A minibinder against a bacterial Rrf2 family protein

The starting design was a 63-residue minibinder with three helices, modelled against a bacterial Rrf2 family protein.

Target sequence: MQIGTKFSVSIHILLCVEFFKDKCKVTSDFLAESVKTNPVVIRKLMSALKNAGLIEITQGTGGIALKKKAAQISFLDIFNAVESIKDGKLFKIHDTPPNECPVAQKINFLLDGYFLDAQTTLEKKLNSFTLQSILNKIKDIQIS

Starting design: GSEDEPYGNTPEGSEEIARNLKPWLREARRDPKYSRRTRAWIRRMARIFKRKGKARRAARAAQ

Predicted starting complex, target first:
């Protein structure tokens, strides 16, 4: 799986939920029309977002609402909700069978350090972006 | 089908979305800040959900 497909669609979903909250009921069908993708994909992402505490779905009506203020939802929150990396590691390291090569003996624990640093930097950056800031830019375009 | 109903993808839910969009379309037609593309999109969405509601009502009646 590439980073971005689930992540970008999930951001799109949450933007729709907040942007249209005072315009119409937002359902998985509505989202599928906006995103132009399979409603099954939308519903799977909705389940992940609900389980992470980012949305609520009203039984019977199917209406979707944010469970937190948009300013309190970071891109990192969304990423963690929908990407299957719950053991916390973005980068996999290959298994090296035991051998006498000095590089093979050290490579995995050295890469683990570099990969953790890279991931931490990415996560800090994603945490600095909120759903509110991108929502504000969308509202500016429509109104102005 | 029945898998759609927990998500509100019912005749009633579809018709509600179409109804919700009509006042917004009227606002968008009066307010020059709304682009022609935005007005067309609102109108298209209202038509889509009206059609979904009709199709879903027909499917329910055939059950």
């Amino acid at each position: 799986m590439q980073i971005g497909t689930k992540f970008s669609v999930s951001i799109h979903i949450l933007l729709c939920v907040e942007f249209f909250k005072d315009k119409c009921k937002v359902t998985s069908d509505f989202l599928a029309e906006s995103v132009k993708t399979n409603p099954v994909v939308i519903r799977k992402l909705m389940s992940a977002l609900k389980n992470a505490g980012l949305i609520e779905i009203t039984q019977g009506t199917g209406g979707i609402a944010l469970k937190k203020k948009a300013a309190q939802i970071s891109f990192l929150d969304i990423f963690n909700a929908v990407e299957s990396i719950k053991d916390g590691k973005l980068f996999k390291i290959h298994d090296t069978p035991p051998n006498e090569c000095p590089v093979a003996q050290k490579i995995n624990f050295l890469l683990d350090g570099y990969f953790l640093d890279a991931q931490t930097t990415l996560e800090k950056k994603l945490n600095s972006f909120t759903l509110q800031s991108i929502l504000n830019k969308i509202k500016d375009i429509q109104i102005s | 089908g029945s898998e759609d109903e927990p998500y509100g993808n019912t005749p009633e839910g579809s018709e509600e979305i179409a109804r919700n969009l009509k006042p917004w379309l009227r606002e968008a037609r009066r307010d020059p800040k709304y682009s022609r593309r935005t007005r067309a999109w609102i109108r298209r969405m209202a038509r889509i959900f009206k059609r979904k509601g009709k199709a879903r009502r027909a499917a329910r009646a055939a059950q």

The binder's first helix met target Arg43 and Met46, and the following loop reached target Ser28 and Asp29. Its second helix ran along target Lys23, Cys24 and Lys25, while its third covered target Phe20, Asp29, Phe30 and Glu33. All structures and binding changes here were computed, not observed. Each trial altered the incumbent, the best binder up to that point.

Trial 1 put lysine in place of Glu16, which formed a salt bridge with target Lys25, and glutamate in place of Lys52, which grazed target Asp29 and Glu33. Predicted affinity fell far below the incumbent's, and no reliable pose emerged. Both reversals probably set like charges together, though their effects could not be separated.

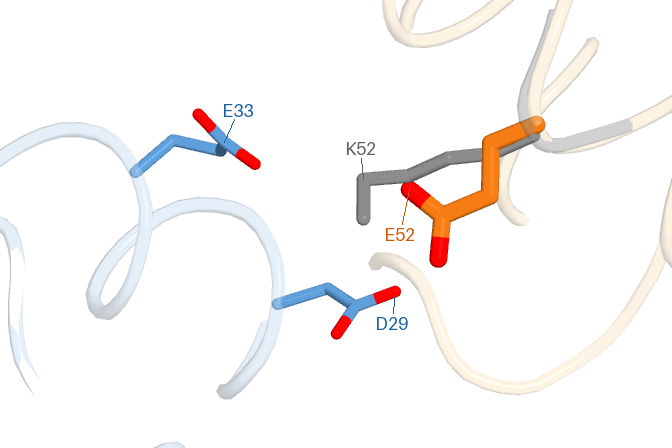
Glutamate at binder position 52, overlaid on the earlier pose near target Asp29 and Glu33, with the old side chain gray, the new orange and target residues blue. Each close-up shows one of several predicted models, with close polar atoms joined by dashes; the text counts only contacts that most of the models share.

Trial 2 put tyrosine in place of both Asn9, which hydrogen-bonded to target Ser28, and Asn20, which bonded to the backbone of target Lys25. Modelled binding deteriorated sharply, and the binder could not be placed with confidence. Either ring may have been too bulky for its site.

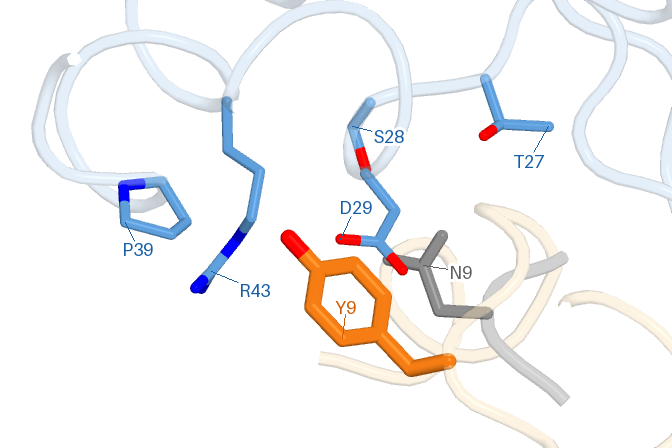
Tyrosine in place of Asn9, near target Ser28, Asp29 and Arg43.

Trial 3 put aspartate in place of Asn9, beside target Ser28 and Asp29, and asparagine in place of Gly13, which scarcely reached target Lys25. The pair shifted predicted binding favorably and was carried forward. Asp9 gained a salt bridge with target Arg43 and hydrogen-bonded across target Thr27, Ser28 and Asp29, while Asn13 bonded to target Lys25. Binder Tyr7 also gained bonds to target Ser28 and Ser47. This network apparently outweighed the like charge of target Asp29 and some lost contacts along the second helix, including Asn20's hydrogen bond.

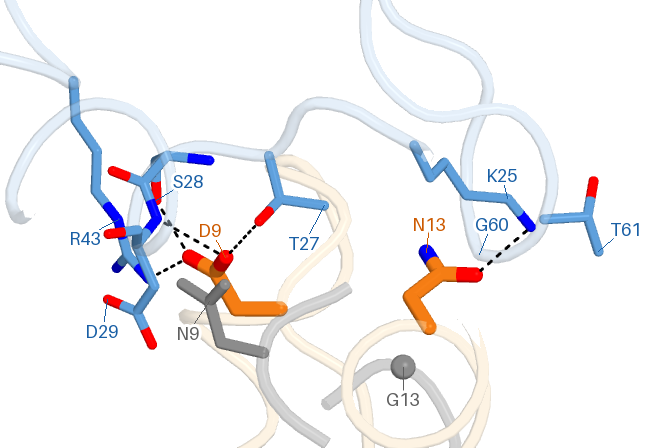
Aspartate in place of Asn9 and asparagine in place of Gly13, with target Lys25, Thr27, Ser28, Asp29 and Arg43.

Trial 4 put valine in place of Phe49, which rested on target Asp29, Phe30 and Glu33. There was reason to expect weaker binding. Valine kept no lasting contact and was probably too short to reach the surface the ring had covered.

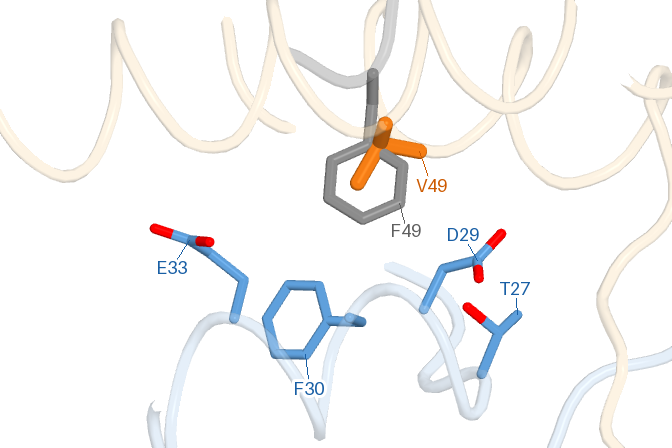
Valine in place of Phe49, near target Asp29, Phe30 and Glu33.

Trial 5 put glutamate in place of Tyr7, which lay against target Arg43 and Met46, and tyrosine in place of Glu16, the partner of target Lys25. Under these substitutions, computed affinity dropped steeply, with no dependable pose. Losing the aromatic packing, the salt bridge or both could have been responsible.

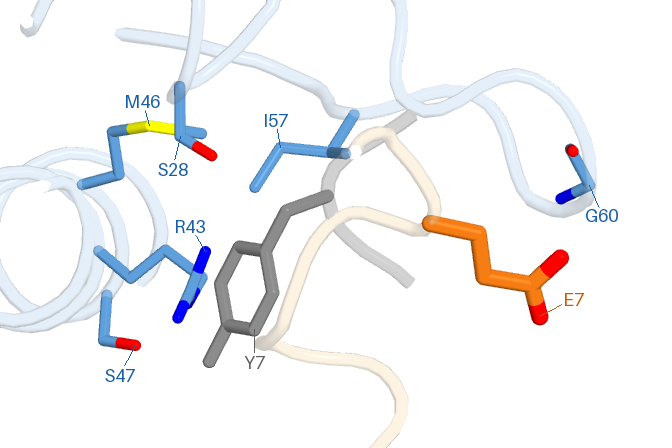
Glutamate in place of Tyr7, near target Ser28, Arg43, Met46 and Ser47.

Trial 6 put glutamate in place of Asp4, salt-bridged to target Arg43, and aspartate in place of Met45, which lay over target Phe30 and Glu33. The variant's predicted affinity decreased greatly. Glu4 lost the bridge, and Asp45 only brushed target Phe30. A short acid seemed ill suited to an aromatic ring with an acidic neighbor, though either substitution may have contributed.

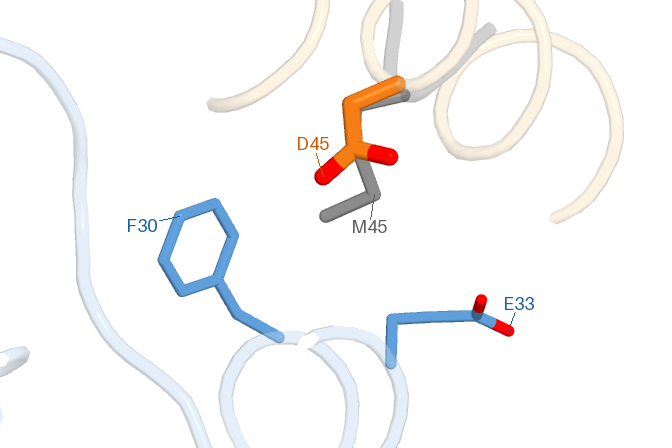
Aspartate in place of Met45, beside target Phe30 and Glu33.

Trial 7 put proline in place of Ile17, nestled against target Cys24, Lys25 and Phe30, and threonine in place of Lys52, by then salt-bridged to target Asp29. Modelled binding deteriorated severely, and no trustworthy pose was found. Proline may have disrupted the second helix, and threonine could not supply lysine's charge.

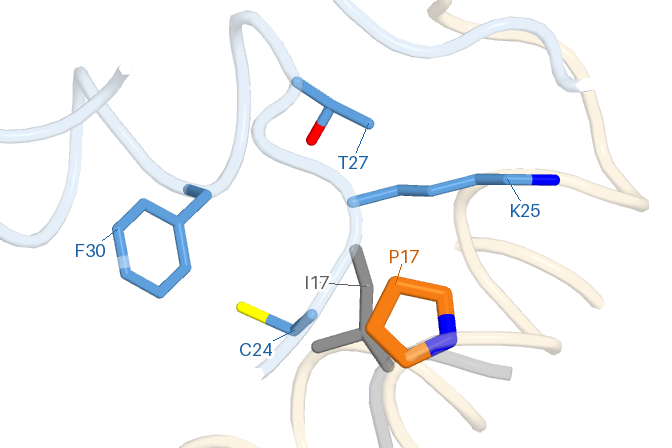
Proline in place of Ile17, near target Cys24, Lys25 and Phe30.

Trial 8 put lysine in place of Glu5, which lightly touched target Gln59 and Gly60. This shifted predicted binding unfavorably. Lys5 merely skimmed target Gly62, and such slight contacts did not explain the loss.

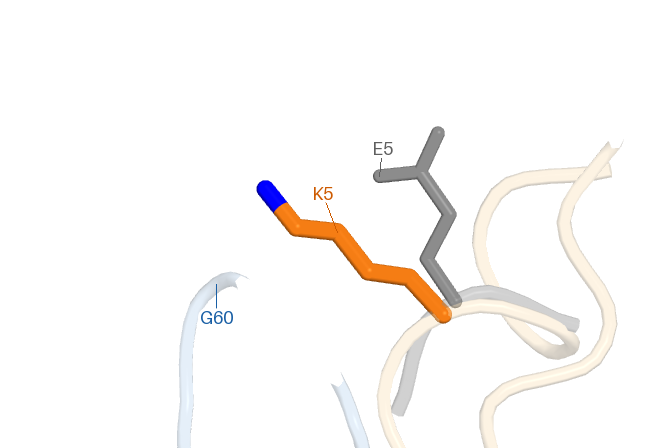
Lysine in place of Glu5, near target Gly60.

Trial 9 put tyrosine in place of Met45, over target Phe30 and Glu33, and alanine in place of Arg56, salt-bridged to target Asp29. Binding was expected to be much weaker. Tyr45 kept the packing and added a hydrogen bond to the backbone of target Ser34, whereas Ala56 lost contact. The missing bridge was a plausible cause, but a poor fit of the larger ring remained possible.

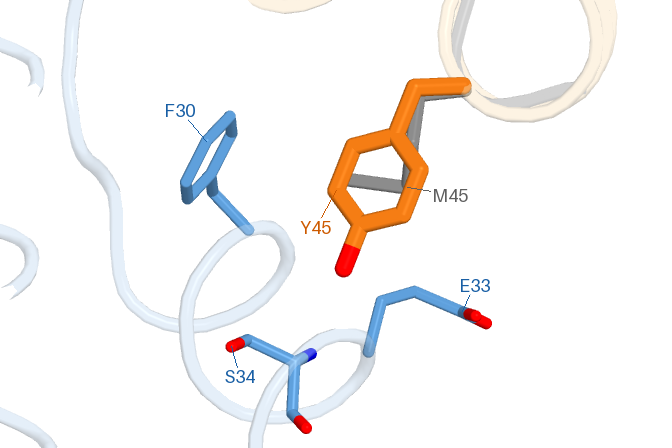
Tyrosine in place of Met45, with target Phe30, Glu33 and Ser34.

Trial 10 put leucine in place of Ile17, which touched target Cys24, Lys25 and Phe30. Under this substitution, computed affinity moved far downward. Leucine touched the same three residues, so the contacts offered no explanation. Isoleucine's branching near the backbone may have suited the site better.

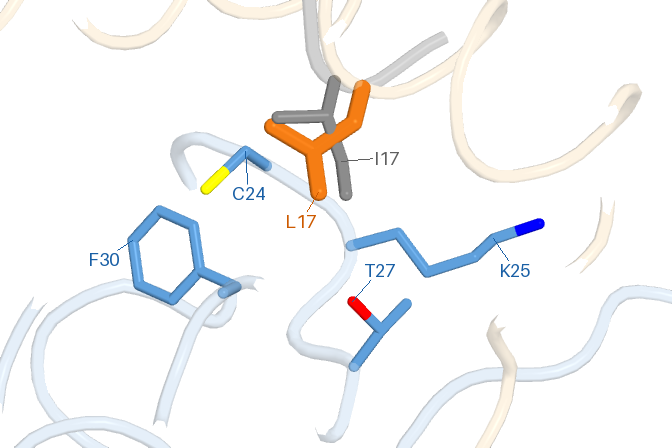
Leucine in place of Ile17, with target Cys24, Lys25 and Phe30.

Trial 11 put asparagine in place of Asp9 and tyrosine in place of Arg56, residues salt-bridged to target Arg43 and Asp29 respectively. Predicted affinity decreased relative to the incumbent. Asn9 kept bonds to target Ser28 and Asp29 but lost target Thr27, and Tyr56 hydrogen-bonded to target Asp29. Neutral hydrogen bonds apparently could not replace the two charge pairs.

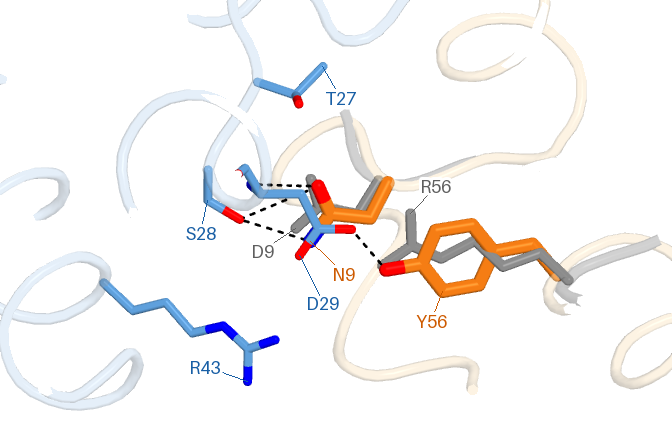
Asparagine in place of Asp9 and tyrosine in place of Arg56, with target Thr27, Ser28, Asp29 and Arg43.

Trial 12 put arginine in place of Glu5, near target Gln59 and Gly60, and aspartate in place of Asn13, hydrogen-bonded to target Lys25. Modelled binding deteriorated. Asp13 formed a salt bridge with that lysine, but Arg5 held no contact, and binder Asp4, Tyr7 and Asp9 each lost a polar interaction. Together with trial 8, this suggested that position 5 disfavored positive charge, without clearing Asp13.

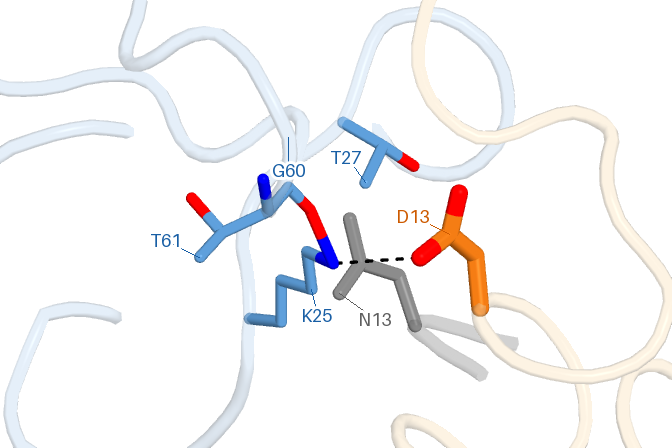
Aspartate in place of Asn13, near target Lys25, Thr27 and Thr61.

Trial 13 put glutamine in place of both Glu16, salt-bridged to target Lys25, and Asn20, which rested on target Cys24. The pair shifted predicted binding favorably and entered the incumbent. Gln16 held target Lys25 by a hydrogen bond, while Gln20 kept the packing and regained the bond to that lysine's backbone. The longer amide's reach may have helped, although neither substitution was tested alone.

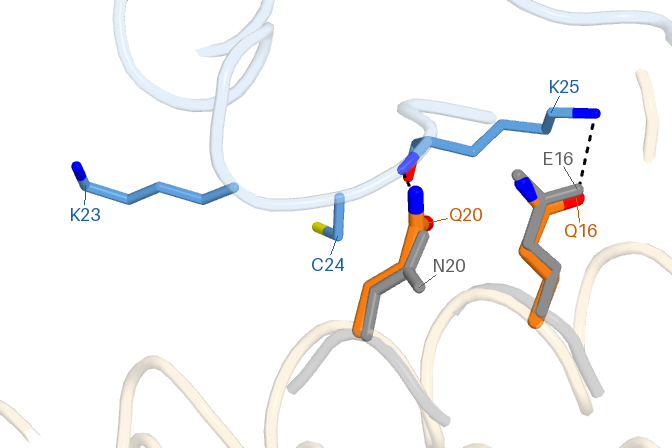
Glutamine in place of Glu16 and Asn20, with target Lys23, Cys24 and Lys25.

Trial 14 put isoleucine in place of Gln20, which touched target Cys24 and bonded to the backbone of target Lys25. There was reason to expect far weaker binding. Ile20 lay against target Lys23 and Cys24 but could not make the hydrogen bond, and binder Leu21 lost its contact with target Cys24. The site seemed to need a polar tip.

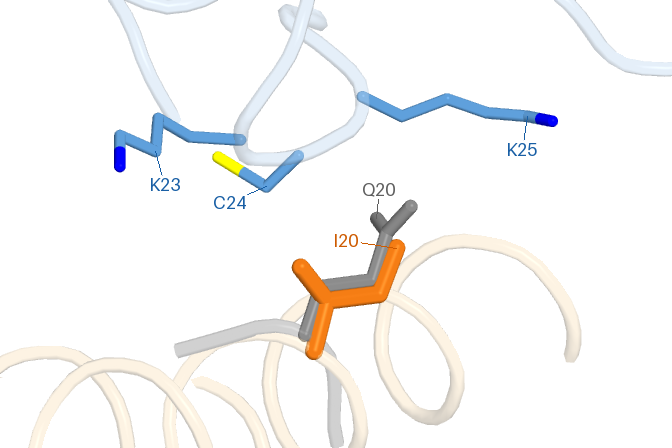
Isoleucine in place of Gln20, with target Lys23, Cys24 and Lys25.

Trial 15 put lysine in place of Pro6, which only grazed target Ile57. Computed affinity moved upward, and the substitution was kept. Lys6 just brushed target Ile57 and Gln59. Elsewhere, binder Ser35 gained contact with target Ser144, while binder Tyr7 and Lys33 each lost an interaction. The contacts gave no clear reason, though removing proline may have eased the first helix's backbone.

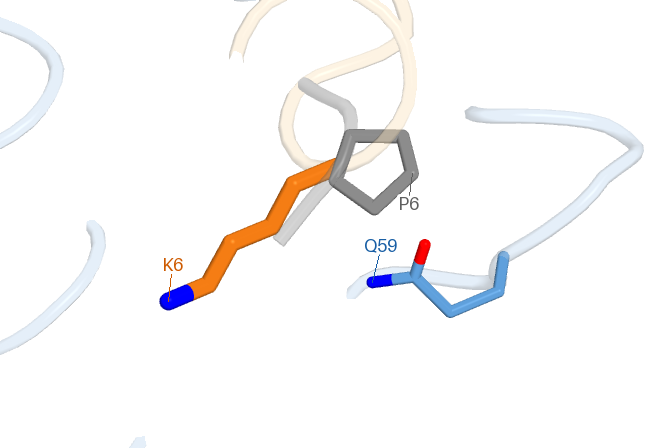
Lysine in place of Pro6, near target Gln59.

Trial 16 put leucine in place of Gln16, hydrogen-bonded to target Lys25, and arginine in place of Lys52, salt-bridged to target Asp29. Predicted affinity roughly matched that of the incumbent, which was retained. Leu16 lay against target Lys25, and Arg52 bridged both target Asp29 and Glu33. Either both substitutions were tolerated or their effects cancelled.

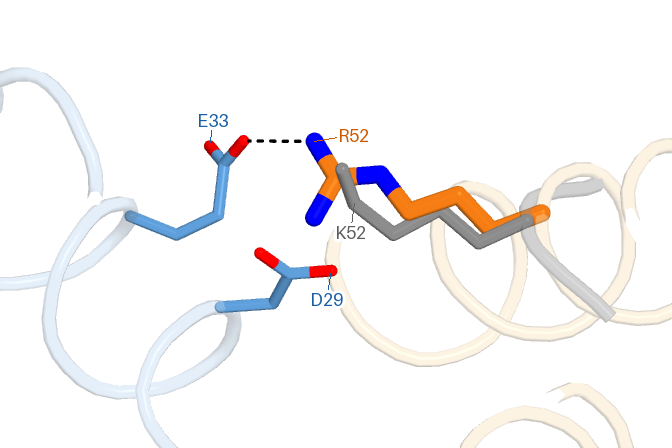
Arginine in place of Lys52, with target Asp29 and Glu33.

The best design was that of trial 15, carrying Lys6, Asp9, Asn13, Gln16 and Gln20. Its modelled interface was confident and its predicted binding far better than the start's.

Final design: GSEDEKYGDTPENSEQIARQLKPWLREARRDPKYSRRTRAWIRRMARIFKRKGKARRAARAAQ

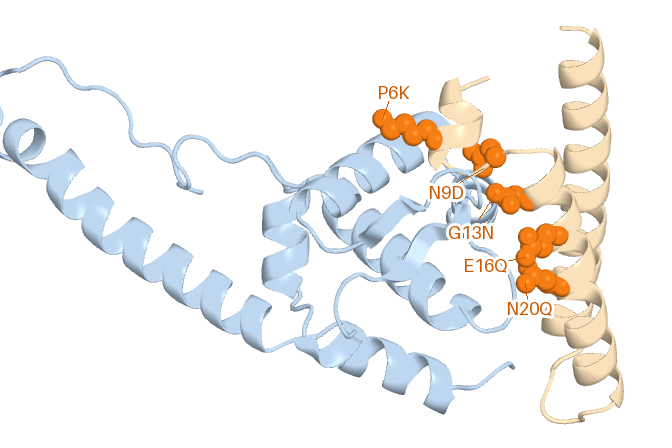
The final complex, with the target pale blue, the binder pale orange and side chains differing from the start as orange spheres.

The predictions favored a binder with hydrophobic cover over target Phe30, supplied by Ile17, Met45 and Phe49. Single substitutions gave the firmest evidence there, disfavoring even leucine at 17 and the smaller valine at 49. Binder Trp24 and Trp41 covered target Phe20 but were never varied.

Around that patch, the predictions favored complementary polar groups, mostly on evidence from paired substitutions. Target Arg43 was best served by binder Asp4, Asp9 and the ring of Tyr7, and target Asp29 by long positive side chains at binder positions 52 and 56. Target Lys25 suited amides at binder positions 13, 16 and 20, with the backbone hydrogen bond from 20 appearing important and 16 more flexible. Lysine was preferred to proline at 6. The choices to avoid were positive charge at 5, isoleucine at 20 and, less certainly, tyrosine at 9 or 20, an acid at 45, proline at 17 and like charges facing target Lys25 or Glu33.